Student: Which surface of the target does this nanobody cover? The target is a PqqD family protein from uncultured Acetatifactor sp.

Target sequence: MTYKKNNCMEATMLDEETLMLTDSEKETTFILNSMMLFIWNHCDEESFCKEPVEFIRKQFDTDDIEDAEIKNDVQDALTQLLDNEIILRMSNNI

Starting nanobody: QVQLVESGGGLVQPGGSLRLSCAASGSGYIVLAMGWYRQAPGEQRESVASMASDGTTYYADSVKGRFTISRDNAKNTVALQMNSLKPEDTAVYYCHALMRSKFFIALYWGQGTQVTVSS

The two are predicted to dock like this:
Amino acid sequence: MTYKKNNCMEATMLDEETLMLTDSEKETTFILNSMMLFIWNHCDEESFCKEPVEFIRKQFDTDDIEDAEIKNDVQDALTQLLDNEIILRMSNNI
Amino acid sequence: QVQLVESGGGLVQPGGSLRLSCAASGSGYIVLAMGWYRQAPGEQRESVASMASDGTTYYADSVKGRFTISRDNAKNTVALQMNSLKPEDTAVYYCHALMRSKFFIALYWGQGTQVTVSS
Repeated sequence: MTYKKNNCMEATMLDEETLMLTDSEKETTFILNSMMLFIWNHCDEESFCKEPVEFIRKQFDTDDIEDAEIKNDVQDALTQLLDNEIILRMSNNI
Repeated sequence: QVQLVESGGGLVQPGGSLRLSCAASGSGYIVLAMGWYRQAPGEQRESVASMASDGTTYYADSVKGRFTISRDNAKNTVALQMNSLKPEDTAVYYCHALMRSKFFIALYWGQGTQVTVSS
């Protein structure tokens, strides 16, 4: 299962780790932290979506955090992105 | 998942009163602030009143003394009591909520409710 960025979102980098997204249709504004920004950037990559823990550990200092917690955080983040239509499910179901 | 539900708009004569209400819902979010903006035709949307979760309030100068914002934090509901209404208060009034999750801060908007003040 992969996702795609909703092209109704206008993106503005506030700094190197913080992204502002504005939904041009709903006028909703989101300020993504660095972890959410990383997930948003990689949500269209099957390798990330299948095995996110390795990618998160490469990008962030997570030595104190268990694999299960990282996996849960990624799943929670993807759910919030979907619920807000920031990302969309790919329509090619199997 | 997040919904803002507005009510209370309508038509009123100058000097009259209206009470707007808005409820915010969304599991996994903390409501940091709620409030009201308004937009008249051909104008930019402007802030009217807001209240943070700690009770800190803001009012636009044009409404100060006439409008009162209140919150029910247990229900994540905000209300705007609008007294001594003037024709220049005519606008679409939008509820807004500043909300935080583990991963982002977001500003959500209601659908808007029309307020018309005319004789």

Tutor: It covers an exposed strand and neighbouring helices, mainly through CDR3, which pairs with that strand backbone to backbone. Structures and binding outcomes alike come from prediction, not measurement. Numbering is sequential along each chain, without an antibody scheme. Each mutant is made from, and compared with, the baseline, the best design so far.

Student: What do F103W, F104L, L107M and Y108R do together in CDR3?

Tutor: The modelled interface improves, and this becomes the baseline. Trp103 adds a hydrogen bond to target Asp76 and reaches Met35, while Met107 lies against target Thr29 and Ile31. These gains may outweigh Leu104 losing target Met36 and Gln80, and Arg108 losing target Phe30, but no single edit can take credit.

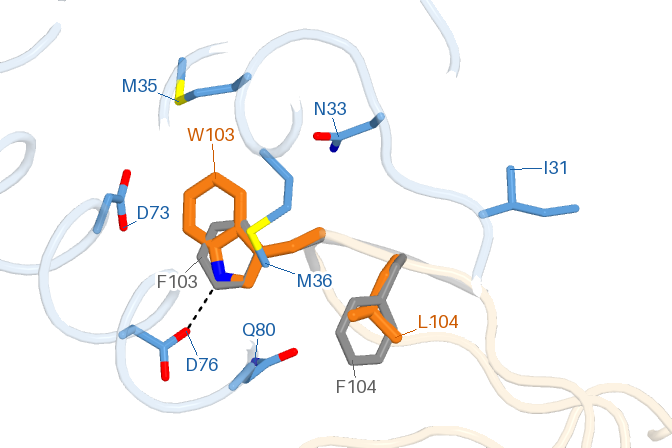
F103W and F104L, with old side chains gray, new ones orange, and target residues, including Met36 and Asp76, blue. Throughout, dashed lines are the polar contacts of just the one model drawn; the text follows the consensus of the predictions, so the two can differ.

Student: And Y29F, in CDR1?

Tutor: It is expected to enhance affinity and is carried forward. Removing the hydroxyl costs a hydrogen bond to target Asn84, but the backbone of binder Val2 bonds there instead, and Leu104 reaches target Ile86. That exchange may compensate for lost backbone bonds to target Asn33.

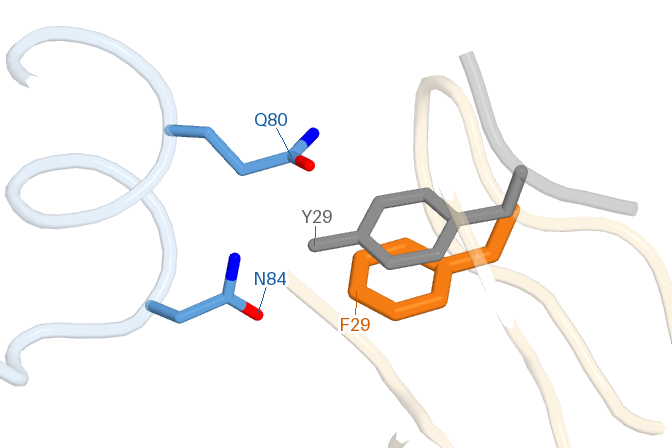
Y29F beside target Gln80 and Asn84.

Student: What about W103F alone?

Tutor: Predicted affinity is essentially unchanged, so the baseline keeps Trp103. Phenylalanine loses the hydrogen bond to target Asp76 and contact with Asp73 and Gln80, yet still covers Met36, Asp76 and Ala77. The smaller ring apparently suffices.

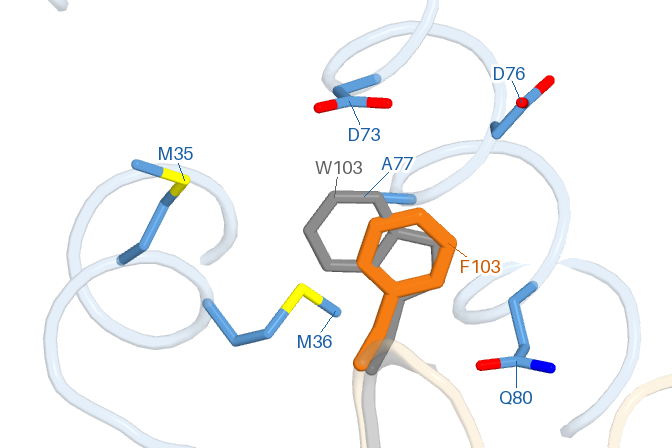
W103F near target Met36, Asp76 and Ala77.

Student: How do K102N, W103Y and M107D fare?

Tutor: The modelled interface deteriorates sharply, with no reliable placement of the nanobody. Asn102 lacks the charge for the salt bridge to target Asp73, and Asp107 would bring a charge beside the target's nonpolar Ile31. Either could contribute.

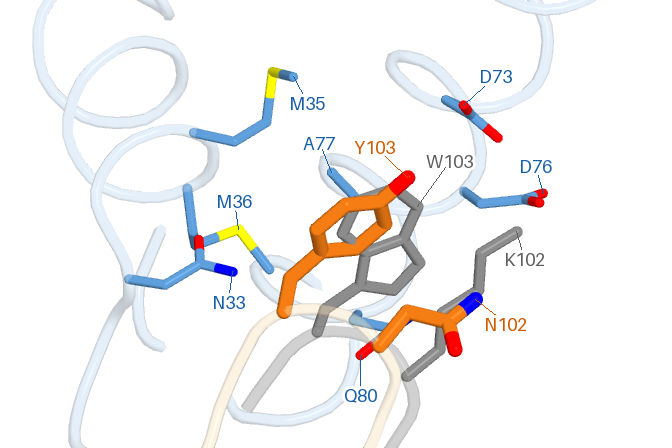
W103Y and K102N with target Asn33, Met36 and Asp73.

Student: Suppose W103F comes with L104M and M107L?

Tutor: The modelled interface improves greatly, giving a new baseline. Binder Lys102 and Phe103 regain backbone bonds to target Asn33. Met104 meets the same target residues as leucine did: Phe30, Leu32, Met36, Gln80 and Ile86. Leu107 keeps target Thr29 but loses Ile31. Flexible methionine may fit its largely hydrophobic patch better, though this mutant doesn't isolate that effect.

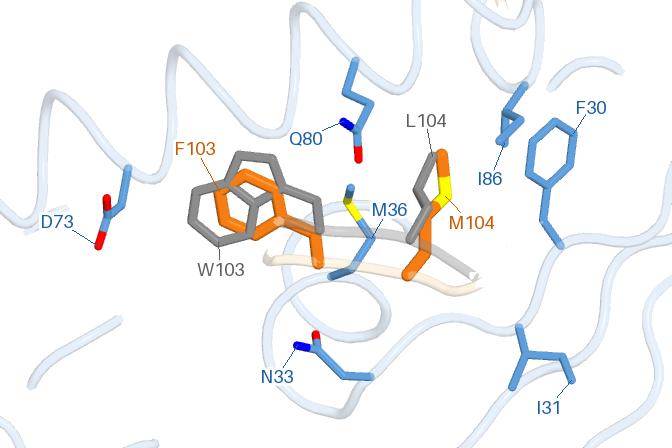
W103F and L104M among target Phe30, Asn33, Met36 and Ile86.

Student: What follows from S101L, F103H and M104F?

Tutor: They are expected to reduce affinity greatly, and no trustworthy arrangement emerges. Leucine lacks the hydroxyl with which Ser101 can bond to target Gln80, histidine makes position 103 more polar, and a rigid ring may fit poorly where Met104 sits.

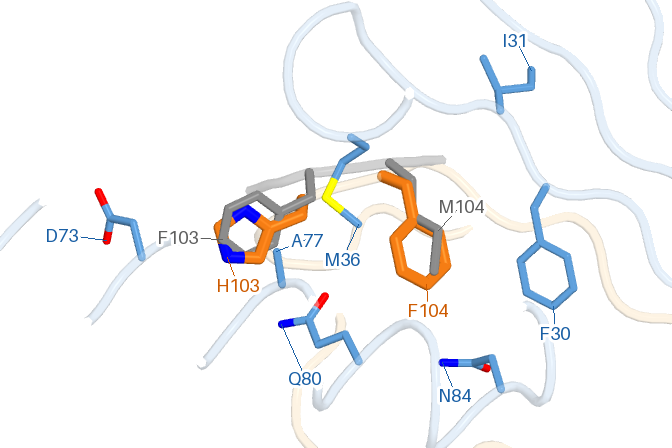
M104F and F103H with target Phe30, Met36 and Gln80.

Student: And F29Y on this baseline?

Tutor: Predicted affinity falls steeply. Phe29 rests against target Gln80, whereas tyrosine bonds to target Asn84, and binder Val2 loses its hold on both Asn84 and Phe30 of the target. A new hydrogen bond can apparently cost more than it brings by displacing other contacts.

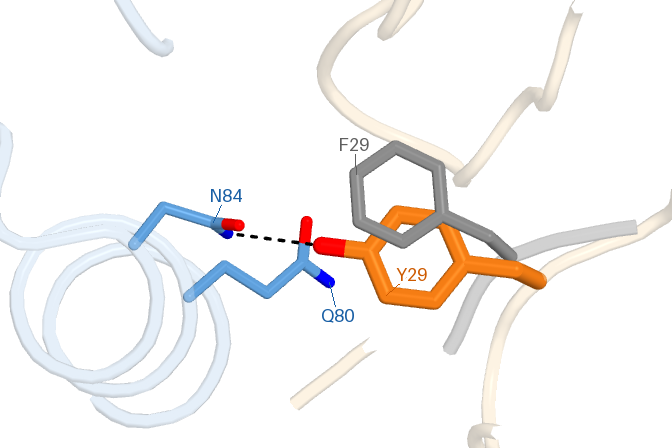
F29Y beside target Gln80 and Asn84.

Student: What if G28A and K102R accompany F29Y?

Tutor: The modelled interface again deteriorates greatly. Arg102 forms salt bridges with target Asp73 and Asp76, while Ala28, like glycine, only grazes target Gln80. But binder Val2 loses the same contacts and Met104 leaves target Met36, which the added charge pairing seemingly cannot offset.

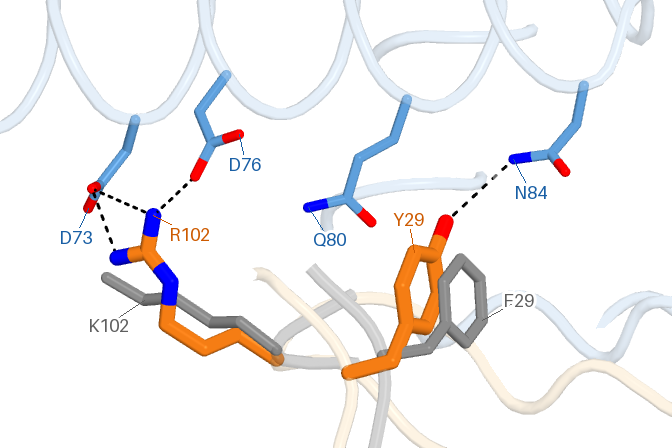
K102R and F29Y with target Asp73, Asp76 and Asn84.

Student: How about F29Y, K102R, M104F and R108Y?

Tutor: A large loss of affinity is predicted, with the binding position unresolved. The set includes the tyrosine at 29 that is unfavorable alone, and removes Arg108's salt bridge to target Glu27. Each edit's share is unknown.

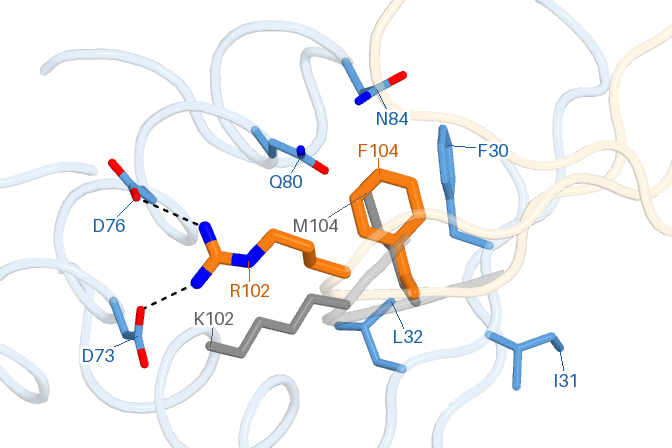
M104F and K102R near target Phe30, Leu32 and Asp73.

Student: What happens with F103Y, M104W, A106V and R108H?

Tutor: The modelled interface deteriorates severely, leaving no dependable contacts to read. In the baseline, Met104 and Ala106 both touch target Phe30, so enlarging both may crowd it. Histidine is also a poor substitute for arginine's charge.

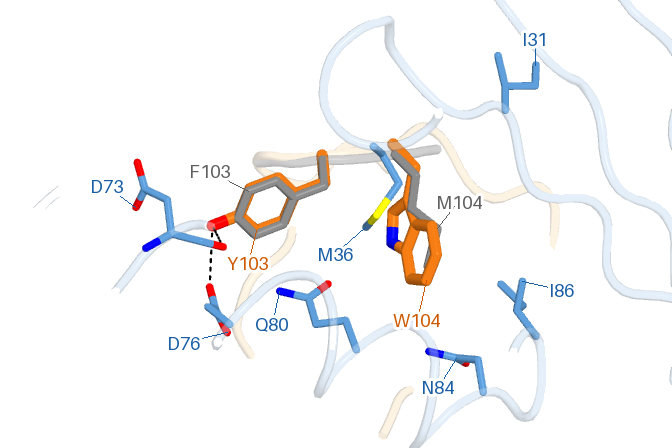
F103Y and M104W with target Met36, Gln80 and Ile86.

Student: And G28A, F103I, I105F and L107I?

Tutor: These should greatly reduce affinity, by the prediction, and the nanobody's placement is uncertain. Binder residues 103, 105 and 107 pair their backbones with target Asn33, Ile31 and Thr29 in the baseline. The replacements stay hydrophobic, suggesting that shape matters too.

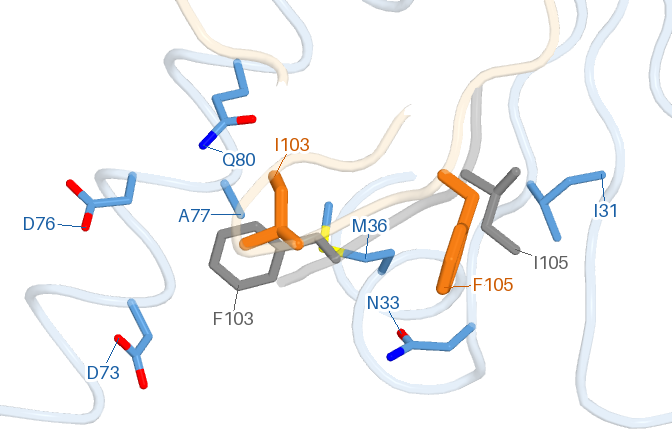
F103I and I105F near target Ile31, Asn33 and Met36.

Student: What of F103I, I105R and L107N?

Tutor: Expected affinity drops far below the baseline's, without a credible bound structure. Losing the ring at 103 while putting charged and polar side chains along the paired strand plausibly weakens its packing.

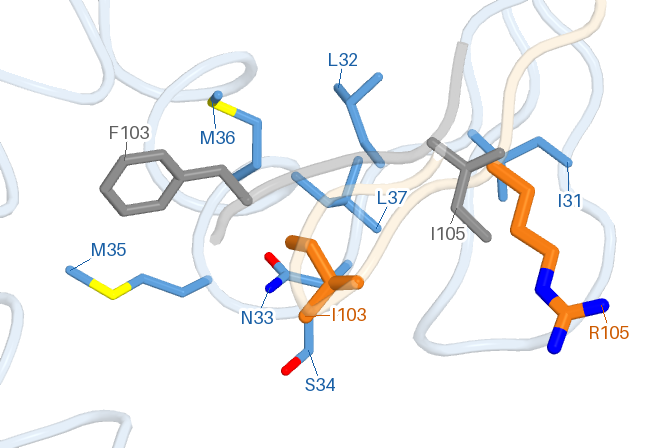
F103I and I105R laid onto the baseline's pose, beside target Ile31, Asn33 and Met36.

Student: How does a mutant with S27Y, F103T and L107T compare?

Tutor: Its modelled interface deteriorates. Both threonines keep their backbone bonds, but Thr103 loses target Asp73, Asp76 and Ala77, and Thr107 no longer nestles against target Thr29. Although binder Tyr27 gains a backbone bond to target Gln80, hydrogen bonding seems not to replace the lost packing.

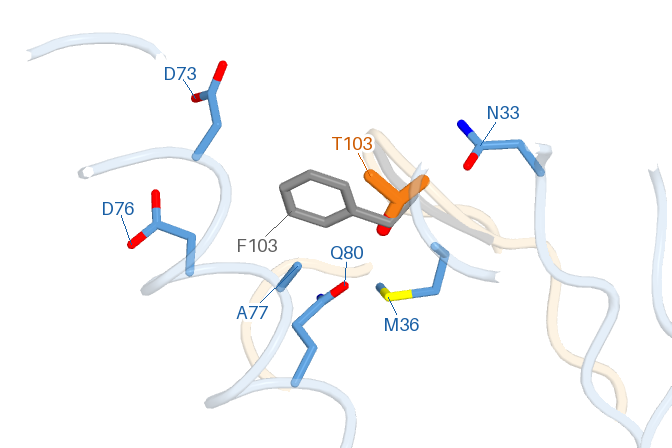
F103T with target Asn33, Met36 and Gln80.

Student: What does F29I do?

Tutor: It is expected to reduce affinity substantially. Isoleucine makes no lasting target contact, and binder Val2 loses target Phe30 and Asn84. Being hydrophobic appears insufficient at this position.

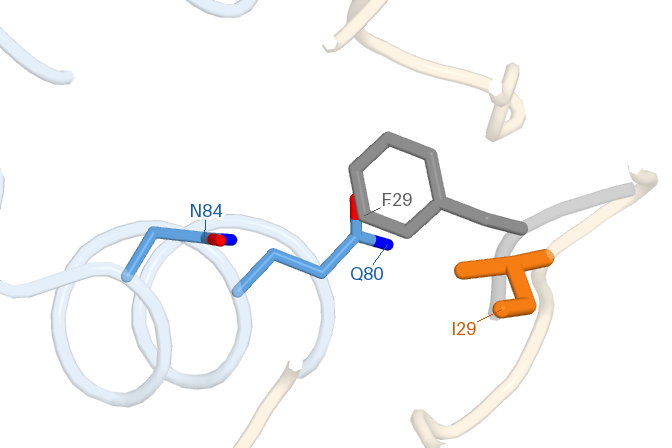
F29I beside target Gln80 and Asn84.

Student: And R108Y by itself?

Tutor: The modelled interface deteriorates. Tyrosine contacts target Phe30 and Asn84, giving up arginine's salt bridge to Glu27 and hydrogen bond to Thr28. Binder Val2 loses those same Phe30 and Asn84 partners, suggesting competition. Framework Arg45 picks up target Glu27, apparently without making up the difference.

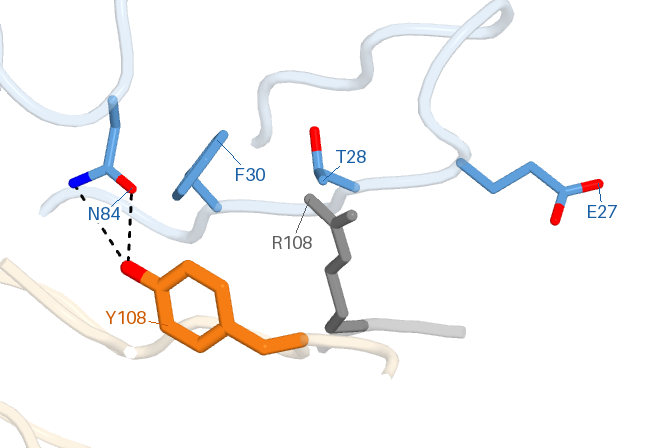
R108Y among target Glu27, Thr28, Phe30 and Asn84.

Student: What comes of F29G, S101D, F103Y and I105F?

Tutor: Predicted affinity is much lower, and the complex has no settled geometry. Glycine removes the ring that meets target Gln80, while Asp101 adds negative charge near an acidic target helix. Both are possible causes, neither isolated.

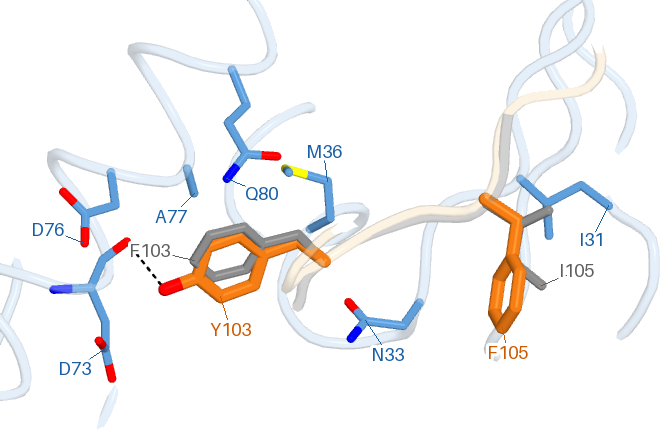
F103Y and I105F with target Ile31, Met36 and Asp76.

Student: And F29S?

Tutor: The modelled interface deteriorates markedly. Serine finds no stable partner, and binder Val2 again loses target Phe30 and Asn84. Taken with tyrosine and isoleucine, this suggests that position 29 needs an aromatic ring without a hydroxyl.

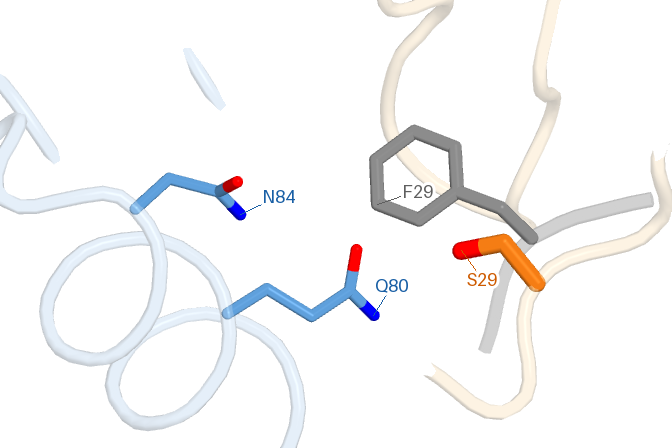
F29S beside target Gln80 and Asn84.

Student: Which design is best overall?

Tutor: The baseline reached through W103F, L104M and M107L. Its net edits from the start are Y29F, F104M and Y108R, and its modelled interface is confident and greatly improved.

Final nanobody: QVQLVESGGGLVQPGGSLRLSCAASGSGFIVLAMGWYRQAPGEQRESVASMASDGTTYYADSVKGRFTISRDNAKNTVALQMNSLKPEDTAVYYCHALMRSKFMIALRWGQGTQVTVSS

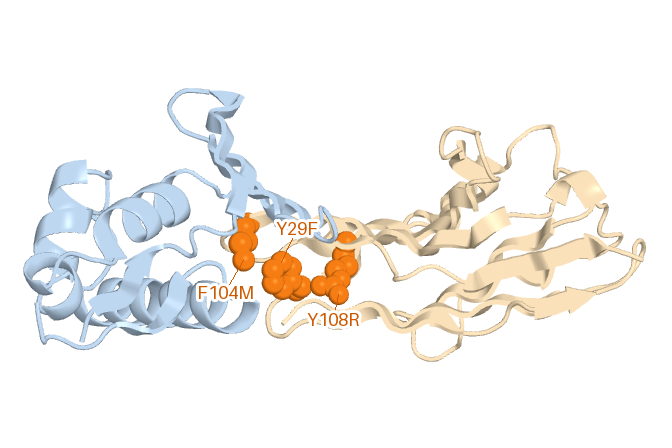
The whole final complex, target pale blue and binder pale orange, with side chains that differ from the start as orange spheres.

Student: So what does this target want from a binder?

Tutor: The predictions favor a backbone running along the target's strand, with binder residues 103, 105, 107 and 109 bonding to target Asn33, Ile31, Thr29 and Glu27. Position 103 suits an aromatic ring against target Met36 and Ala77. Methionine at 104 fits the patch around target Phe30, Leu32 and Ile86, in company with leucine at 107.

Around that core, the favored design pairs Ser101 with target Gln80, Lys102 with target Asp73, and Arg108 with target Glu27, though only the last is examined alone. Phenylalanine at binder position 29 meets target Gln80 and seems to let Val2 engage.

The predictions argue against tyrosine, isoleucine or serine at 29 and tyrosine at 108. More tentatively, since those edits come in groups, they disfavor bulky rings at 104 or 105, polar residues at 107, and losing the ring at 103.